The surface that this nanobody covers on its target, a bacterial PemK-like protein, is built around a short helical stretch and neighbouring loops. It presents a small hydrophobic patch of isoleucine, proline and leucine, with an asparagine, an aspartate and an arginine alongside.

Target sequence: MERITRGDIWIVEPLGHPKPRPALIISINPVNDLCPNVLLIPITSKPGPLRVLLPDQPAITGLKVLSYAKCESLGPVHKSRLKKKTGHLPITDLQQIEAGIKRVLGL

Starting nanobody: QLQLVESGGGLVQAGGSMRLSCAASGTSSNLMMGWHRQAPGKQRELVARIFGGVTGYDDSVKGRFTISRDNTKNTVYLQMNSLKVEDTAVYYCAAEEIDTRNGDYWGQGTQVTVSS

Computed backbone of the complex, before any changes:
């Protein structure tokens, strides 16, 4: 299994949903390396007030439609549910996600 | 800038023990540290990692090697027991800064030779 790295975008097997969905890995690399779960943010095509617009760069992200990080849905996922790495988020866009997480967490 | 200094390598008989040390110096304080090794003609491979008291080991060394860390000194140790000839390699200390800074840092390596 490929290394799970902060900022990567993976297809995640859903819990109770009909289809796998893309998600952004946001946990630090030691958590990804050493713990059974990762922390991730689901990705959706639907805008929302707490969501962060992702770059329109499908060659880098693997996202084929205009997409948003659902910062309000940050949560843990067991590594076994990570199915396929499809891309990664450029550093400058990852910084915007970090700001979105701080907003949701009151930091 | 982060610098890693290994010590403790050398020659040891099979079944013996050896302790490696790696001191990290510089301005970084939030590190995942660990050990890799490279035997002649083989690729460098992970041996053990430690972060915040959580440890991980390659299956080939579980139960024989123990990684530990002195948080006050930013120093990691690798206690190697029940050594085998197959453990003969250059051992490299490695560190990864956890903040969104640069990639991995590596020491220059220390030779461990296990004789039969």
């Amino acid at each position: 299994m490929e290394r799970i790295t902060r900022g990567d975008i993976w297809i995640v097997e859903p819990l109770g949903h009909p289809k796998p969905r893309p998600a952004l890995i946001i946990s630090i690399n030691p958590v990804n390396d050493l713990c059974p779960n990762v922390l991730l943010i689901p990705i959706t095509s639907k805008p929302g007030p707490l969501r962060v617009l992702l770059p329109d760069q499908p060659a880098i992200t693997g996202l084929k439609v205009l997409s948003y990080a659902k910062c309000e849905s940050l949560g843990p996922v067991h590594k076994s549910r990570l199915k396929k790495k499809t891309g990664h988020l450029p550093i400058t866009d990852l910084q915007q996600i970090e700001a979105g997480i701080k907003r949701v967490l009151g930091l | 800038q982060l610098q890693l200094v290994e010590s403790g390598g050398g020659l040891v008989q099979a079944g013996g023990s050896m302790r490696l040390s790696c001191a990290a110096s510089g301005t970084s304080s939030n590190l995942m540290m660990g050990w890799h090794r490279q035997a002649p003609g083989k690729q460098r491979e992970l041996v053990a990692r430690i972060f915040g008291g959580v440890t991980g080991y390659d299956d080939s060394v579980k139960g024989r090697f123990t990684i530990s860390r002195d948080n006050t000194k930013n120093t990691v140790y690798l206690q190697m027991n029940s050594l085998k000839v197959e453990d003969t390699a250059v051992y490299y200390c490695a560190a990864e800064e956890i903040d969104t800074r640069n990639g991995d840092y590596w020491g220059q390596g220390t030779q461990v030779t296990v004789s039969s």

Residues are numbered sequentially along each chain, without an antibody numbering scheme. The structures and binding effects described here, however plausible, are computed and have not been measured.

In the starting design, the binder's Phe51 (CDR2) and Ile98 (CDR3) lie against target Ile28 and Pro30, its Met32 (CDR1) against target Pro30, and its Val54 (CDR2) against target Leu34. Salt bridges link binder Arg49 to target Asp33 and binder Glu96 to target Arg3. From here on, residues belong to the binder unless assigned to the target.

## Mutant 1: Gly52 to Glu

Judged against the starting design, the Gly52 to Glu mutant's predicted hold is neither firmer nor looser. Neither residue makes a lasting target contact from this CDR2 position, so the new carboxylate appears to have no partner. The starting design remains the running best.

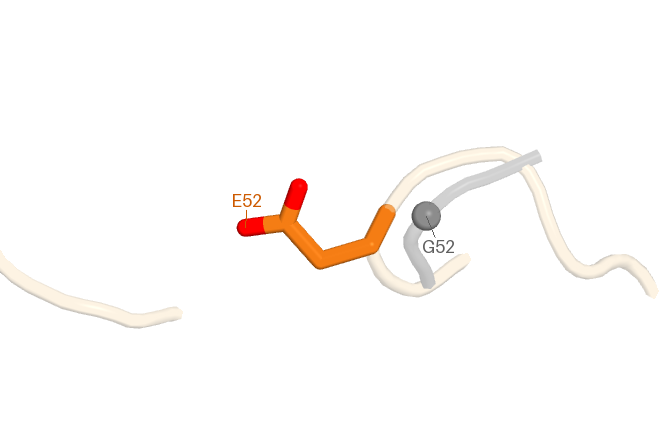
Gly52 to Glu, with the old residue gray and the new orange; target residues, blue in close-ups, are too distant to appear here. Each close-up shows one of several predicted models, with close polar atoms joined by dashes; the discussion ignores those that don't recur across predictions.

## Mutant 2: Val54 to Leu, Ile98 to Val

With Val54 to Leu and Ile98 to Val, the binder is predicted to engage the target more strongly than the running best does. The longer Leu54 keeps the contact with target Leu34 and also reaches target Cys35, while the smaller Val98 still covers target Ile28 and Pro30. Wider hydrophobic contact is a plausible cause, although the pair does not separate the two effects. Both substitutions are carried forward.

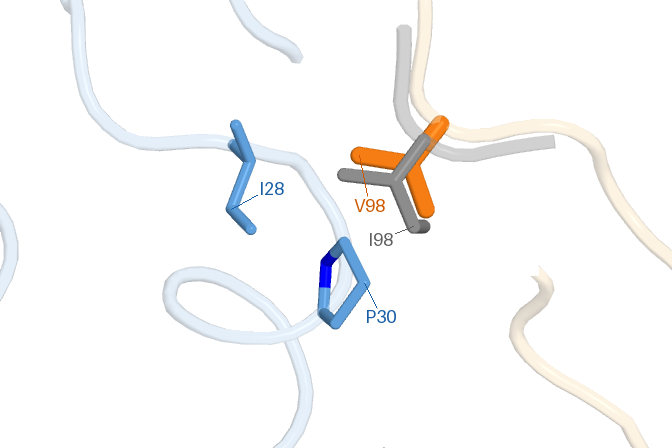
Ile98 to Val, beside target Ile28 and Pro30.

## Mutant 3: Val98 to Ile, Asp104 to Tyr

With Val98 to Ile and Asp104 to Tyr present in CDR3, the binder's hold is expected to stay much the same. Ile98 keeps valine's packing and adds a main-chain hydrogen bond to target Asn29. Tyr104 grazes target Arg3, where aspartate had no lasting contact, and Arg101 settles against target Thr5 and His88. These gains may be offset by Leu54 leaving target Cys35 and Glu96 losing its hydrogen bond to target Asn29. Neither substitution is kept.

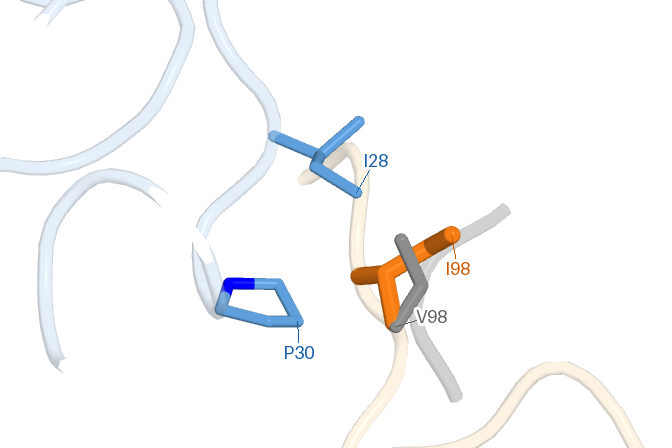
Val98 to Ile, beside target Ile28 and Pro30.

## Mutant 4: Asp99 to Tyr

The Asp99 to Tyr mutant's predicted affinity rises above that of the running best. Aspartate has no stable partner at this CDR3 position, whereas tyrosine rests on target Ile28, and Met32 also gains contact with target Asp33. An aromatic ring presumably suits the nonpolar isoleucine better than a carboxylate, which is costly to strip of water. Tyr99 joins the running best.

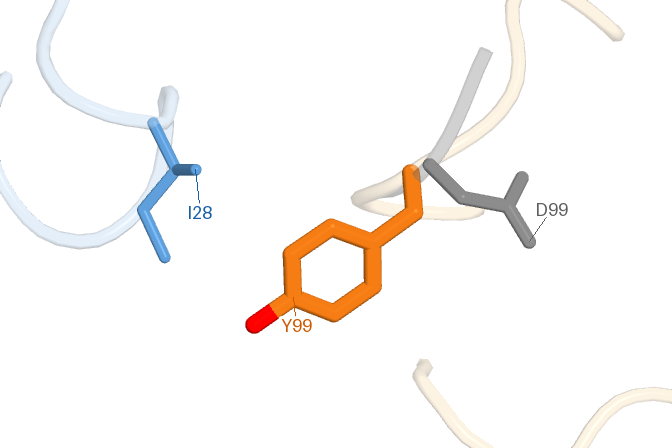
Asp99 to Tyr, beside target Ile28.

## Mutant 5: Arg49 to His, Arg101 to Ile

As for Arg49 to His with Arg101 to Ile, the modelled binder ends up binding worse. In CDR2, His49 touches target Asp33 and Leu34 but gives up the salt bridge, while position 101 in CDR3 only brushes target Ile91 before and after. Histidine is shorter and mostly uncharged, and losing the ion pair may outweigh relief from the like charge of target Arg3. Met32 also loses contact with target Asp33. Both arginines stay.

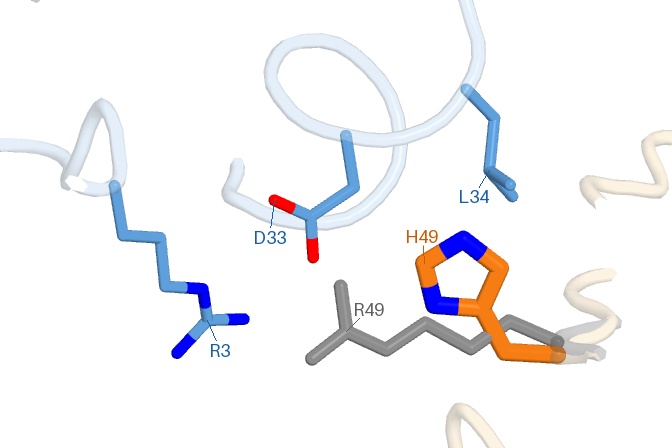
Arg49 to His, with target Arg3, Asp33 and Leu34.

## Mutant 6: Gly56 to Tyr, Glu96 to Tyr

If Gly56 to Tyr and Glu96 to Tyr are engineered in, the target is predicted to find the binder a far looser partner. In CDR3, Tyr96 merely skims target Arg3, giving up glutamate's salt bridge to it and hydrogen bond to target Asn29. In CDR2, Tyr56 hardly meets target Leu34, as with glycine, and Leu54 loses target Cys35.

New backbone hydrogen bonds from Glu97 and Val98 to target Asn29, and contact between Met32 and target Leu34, evidently do not compensate. This pair cannot show which tyrosine is responsible, and it is set aside.

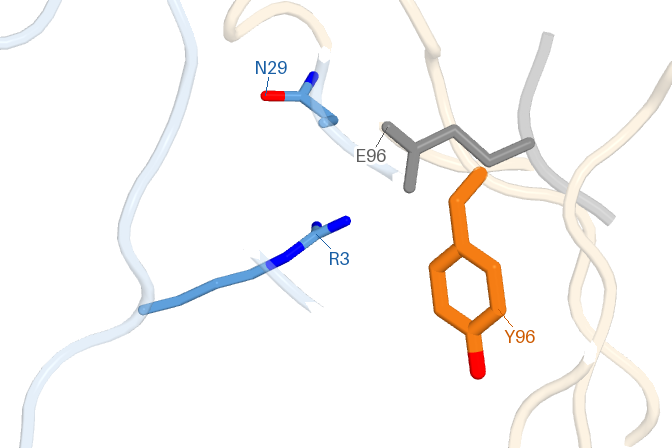
Glu96 to Tyr, with target Arg3 and Asn29.

## Mutant 7: Ile50 to Thr, Gly56 to Ser

Against the running best, the computed hold with Ile50 to Thr and Gly56 to Ser is looser. Both CDR2 positions make only glancing contact with target Leu34 before and after, so the contacts do not explain the loss. An effect on the loop's shape is possible. Neither substitution is kept.

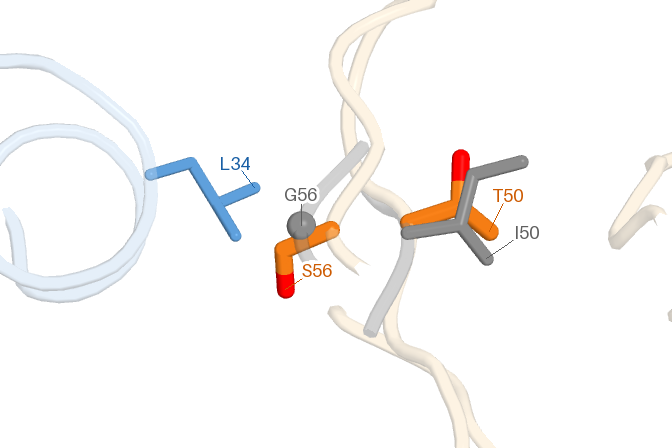
Ile50 to Thr and Gly56 to Ser, near target Leu34.

## Mutant 8: Asp104 to Tyr

The Asp104 to Tyr mutant is predicted to engage the target about as strongly as the running best, which stays unchanged. Neither side chain holds a target contact here, and Met32 parts from target Asp33 at no evident cost. Read with mutant 3, this suggests that valine and isoleucine serve about equally at position 98.

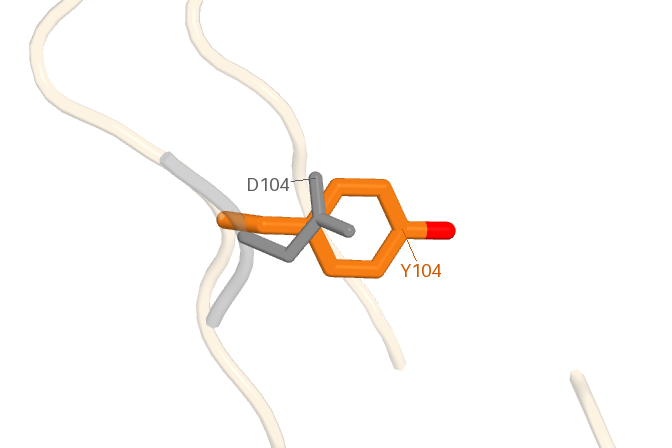
Asp104 to Tyr, with no target residue near enough to draw.

## Mutant 9: Phe51 to Tyr, Gly56 to Ser

When Phe51 to Tyr and Gly56 to Ser are both present in CDR2, the binder's hold is expected to loosen. Tyr51 covers target Ile28 and Pro30 as phenylalanine does, and position 56 stays at the fringe of target Leu34. The contacts offer no explanation, and the pair is dropped.

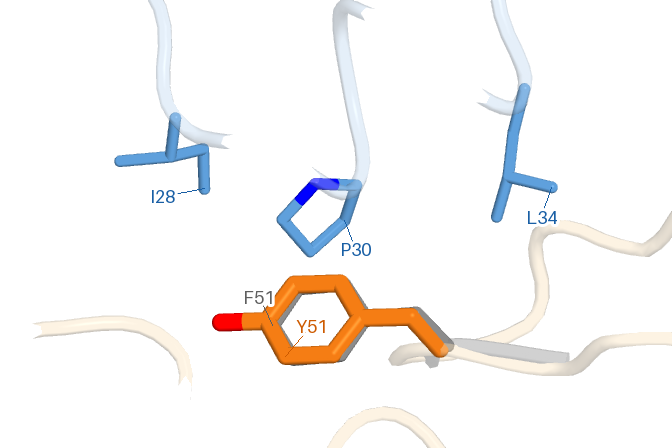
Phe51 to Tyr, with target Ile28, Pro30 and Leu34.

## Mutant 10: Phe51 to Tyr

With Phe51 to Tyr alone, predicted affinity stays about level with the running best. The ring still lies on target Ile28 and Pro30, though Tyr99 loses contact with the former. Since the hydroxyl is tolerated, Gly56 to Ser is the likely liability in mutant 9. Every mutant replacing Gly56 has fared worse, perhaps because glycine permits a backbone conformation that other residues resist. Phe51 stays.

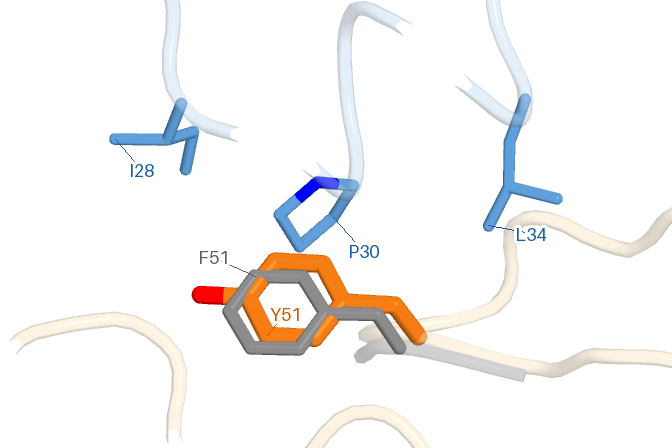
Phe51 to Tyr as a single substitution, with target Ile28, Pro30 and Leu34.

## Mutant 11: Ile50 to Phe, Phe51 to Arg

Given Ile50 to Phe and Phe51 to Arg, the binder ends up with far worse predicted binding. It cannot be placed reliably on the target, so its new contacts are unknown. Arginine would put a charge where a ring covered target Ile28 and Pro30, and extra bulk at position 50, previously just grazing target Leu34, might distort CDR2. Neither is kept.

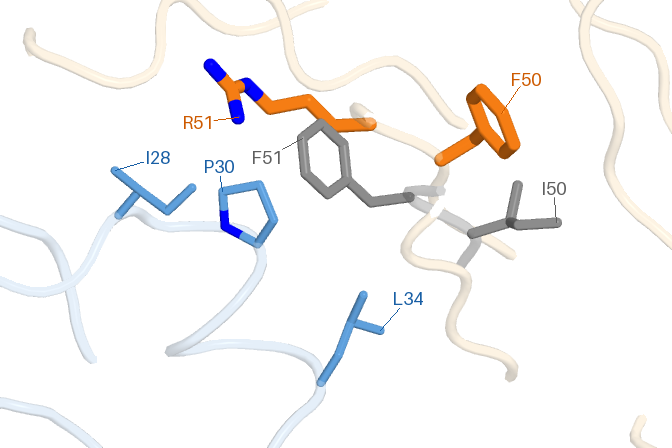
Ile50 to Phe and Phe51 to Arg, with target Ile28, Pro30 and Leu34.

## Mutant 12: Met32 to Tyr, Glu96 to Tyr

If Met32 to Tyr and Glu96 to Tyr are built in, the target is predicted to find the binder a tighter partner. In CDR1, Tyr32 keeps methionine's contacts with target Pro30 and Asp33, adds target Asn29, and hydrogen-bonds to the aspartate. Tyr96 again only skims target Arg3, sacrificing glutamate's salt bridge and hydrogen bond but removing a negative charge near target Asp33. The backbones of Glu97, Val98 and Thr100 all gain hydrogen bonds to target Asn29.

Two of those bonds also appear in mutant 6, so Tyr96 may help seat CDR3, although the opposite outcomes show that the accompanying substitution matters. Both tyrosines enter the running best and share the credit.

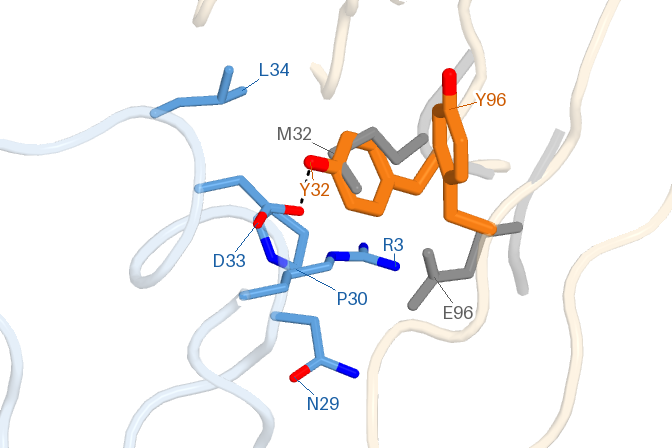
Met32 to Tyr and Glu96 to Tyr, with target Arg3, Asn29, Pro30, Asp33 and Leu34.

## Mutant 13: Tyr32 to Trp, Phe51 to Tyr

Compared with the running best, the mutant carrying Tyr32 to Trp and Phe51 to Tyr has a far looser predicted hold. The binder docks differently: Trp32 sits on target Ile28 and Pro30 without the hydrogen bond to target Asp33, and Tyr51 leaves that hydrophobic pair. Tyr51 was tolerated earlier, which casts suspicion on the bulky indole, though that was alongside Met32. The pair is discarded.

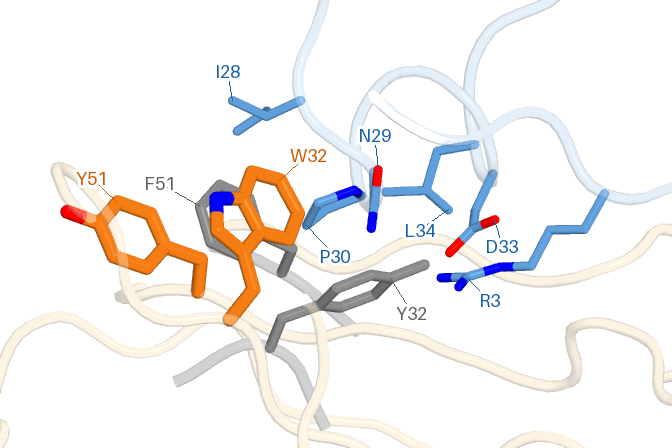
Tyr32 to Trp and Phe51 to Tyr, with target Arg3, Ile28, Asn29, Pro30, Asp33 and Leu34.

## Mutant 14: Leu54 to Tyr, Tyr96 to Gln

With Leu54 to Tyr and Tyr96 to Gln, the modelled binder engages the target far less strongly than the running best. Tyr54 retains leucine's contacts with target Leu34 and Cys35. Gln96 brushes target Asn29 instead of target Arg3, and the CDR3 backbone loses its hydrogen bonds to that asparagine. Arg101 now meets target Ile91, near the like charge of target Arg6. Poorer seating of CDR3 is a reasonable inference, but neither substitution is isolated, and neither is kept.

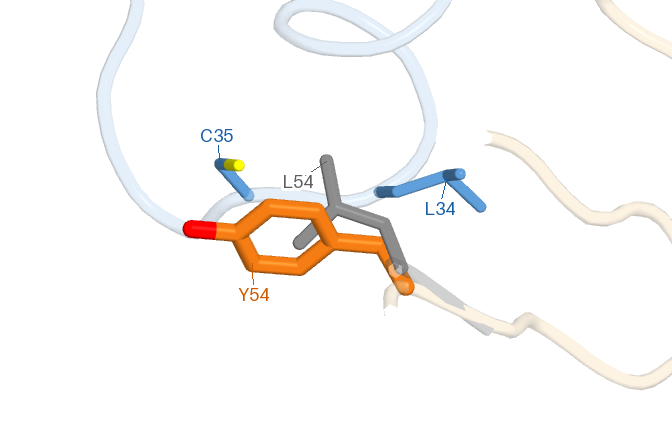
Leu54 to Tyr, beside target Leu34 and Cys35.

## Mutant 15: Arg49 to Ser, Arg101 to Glu

Once Arg49 to Ser and Arg101 to Glu are present, the hold is expected to loosen greatly, and no reliable bound arrangement emerges. Serine cannot replace the salt bridge to target Asp33. In the running best, Arg101 lies on target Thr5 and His88 near target Lys85. Glutamate might seem to suit that lysine, but any such benefit fails to rescue the pair. Both arginines are retained.

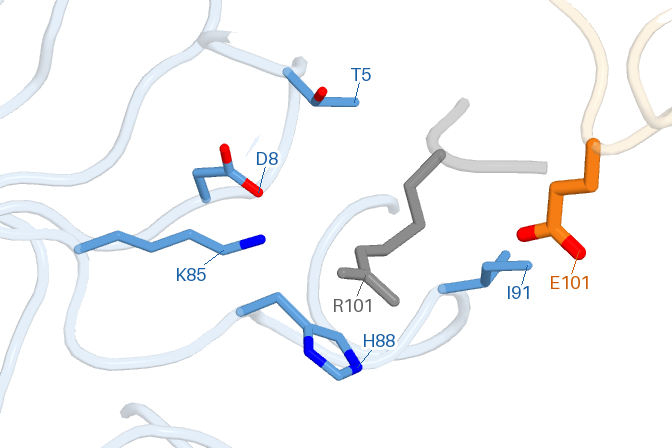
Arg101 to Glu, overlaid on the earlier design's pose, with target Thr5, Asp8, Lys85, His88 and Ile91.

## Mutant 16: Tyr32 to Asp

The Tyr32 to Asp mutant's predicted affinity sinks far below that of the running best, and its position on the target becomes uncertain. The substitution removes the ring that covers target Asn29, Pro30 and Asp33, and would offer that aspartate a like charge in place of a hydrogen-bond donor. Both effects probably contribute. This single change shows the sensitivity of position 32 directly, and Tyr32 stays.

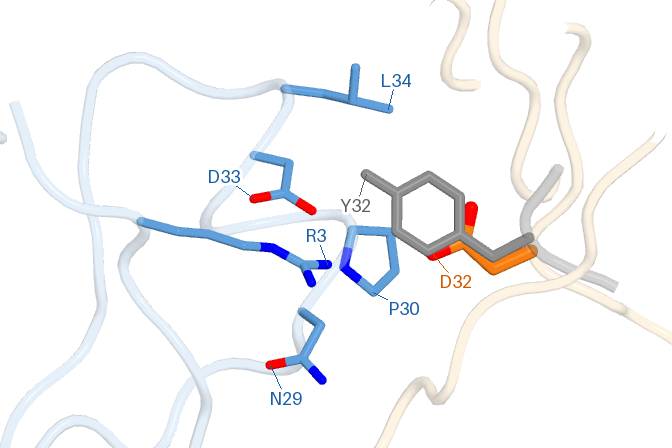
Tyr32 to Asp, with target Arg3, Asn29, Pro30, Asp33 and Leu34.

## Mutant 17: Tyr99 to Pro, Arg101 to Thr

As for Tyr99 to Pro with Arg101 to Thr, predicted binding ends up far worse. Position 99 loses target Ile28, and position 101 loses target Thr5 and His88. The binder shifts, taking Val98 off target Ile28 and Tyr32 off target Asn29. Glu97 trades its backbone bond to that asparagine for other contacts with it and a salt bridge to target Arg3. These apparently cannot replace the lost packing, and proline may also constrain CDR3. Neither substitution is kept.

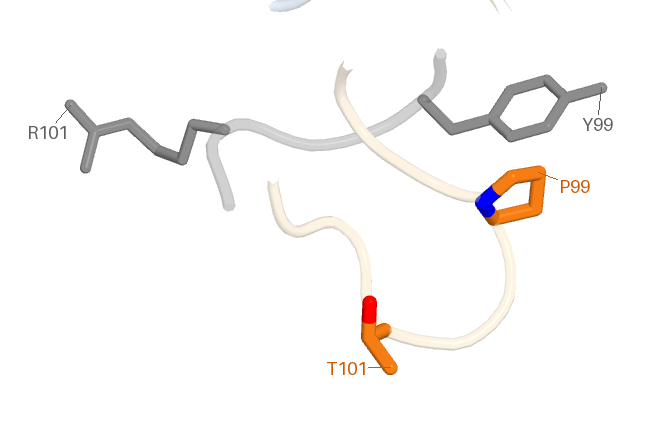
Tyr99 to Pro and Arg101 to Thr, with the old binder overlaid on the new pose and no target residue near enough to draw.

## Mutant 18: Tyr32 to Met, Arg49 to Lys

If Tyr32 to Met and Arg49 to Lys are introduced, the target is expected to find the binder a looser partner. Lys49 preserves the salt bridge to target Asp33 and lies against it. Met32 covers the same target residues as tyrosine but lacks its hydrogen bond. That missing bond is a plausible cause, though a cost from lysine cannot be excluded. The running best stands.

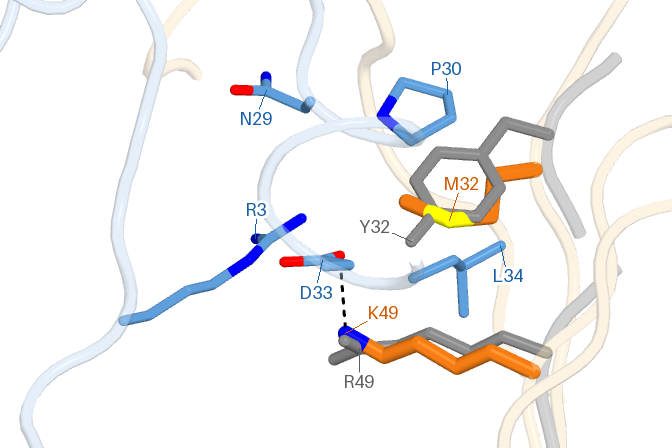
Tyr32 to Met and Arg49 to Lys, with target Arg3, Asn29, Pro30, Asp33 and Leu34.

## Mutant 19: Glu97 to Thr, Val98 to Tyr

Judged against the running best, the computed hold with Glu97 to Thr and Val98 to Tyr is looser. Both CDR3 positions still bond to target Asn29 through their backbones, but Tyr98 loses valine's packing against target Ile28 and Pro30. The ring may be too large for a site that accepts valine or isoleucine, although Thr97 could also contribute. Neither is adopted.

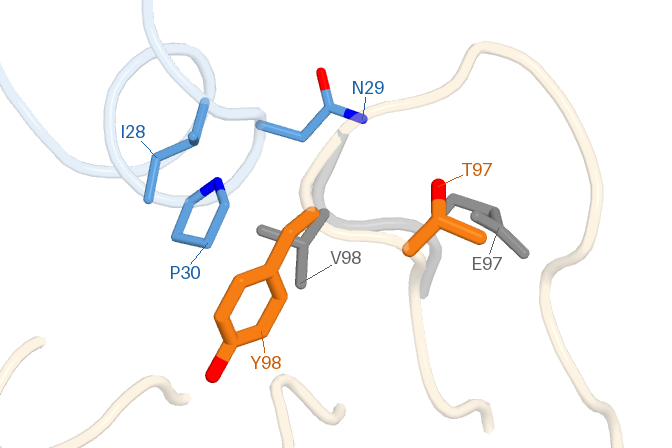
Glu97 to Thr and Val98 to Tyr, with target Ile28, Asn29 and Pro30.

## What the target asks of a binder

The best design overall is mutant 12, which is predicted to bind far better than the start, with a confidently modelled interface. It carries Met32 to Tyr, Val54 to Leu, Glu96 to Tyr, Ile98 to Val and Asp99 to Tyr.

Final nanobody: QLQLVESGGGLVQAGGSMRLSCAASGTSSNLYMGWHRQAPGKQRELVARIFGGLTGYDDSVKGRFTISRDNTKNTVYLQMNSLKVEDTAVYYCAAYEVYTRNGDYWGQGTQVTVSS

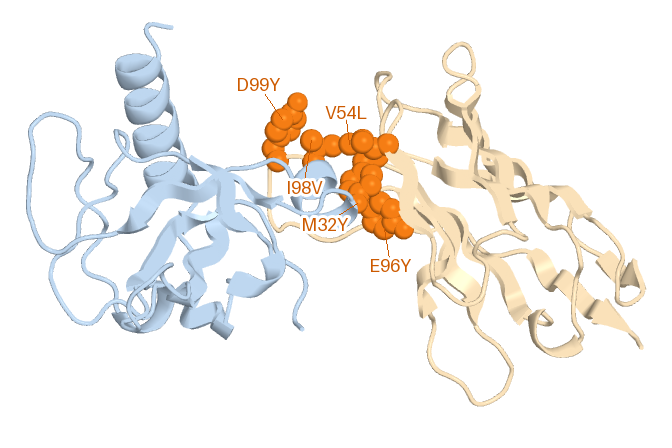
The final complex, with the target pale blue, the binder pale orange and the side chains that differ from the start as orange spheres.

The predictions favor close-fitting nonpolar cover for the target's hydrophobic patch: an aromatic ring at position 51 and a compact branched side chain at 98 over target Ile28 and Pro30, tyrosine at 99 on target Ile28, and leucine at 54 across target Leu34 and Cys35.

They also favor specific partners for the polar residues. Target Asp33 takes a hydrogen bond from Tyr32 and a salt bridge from Arg49, while target Asn29 bonds to the CDR3 backbone when Tyr32 and Tyr96 are paired. At the rim, Arg101 rests on target Thr5 and His88. Asp104 pairs with target Arg3 in the final complex, although it was replaceable in earlier designs.

The changes to avoid, on these predictions, are an acid at position 32 and, most likely, any replacement of Gly56. Paired substitutions also argue, less directly, against tryptophan at 32, a charge at 51, a large ring at 98, proline at 99 and giving up the positive charge at 49.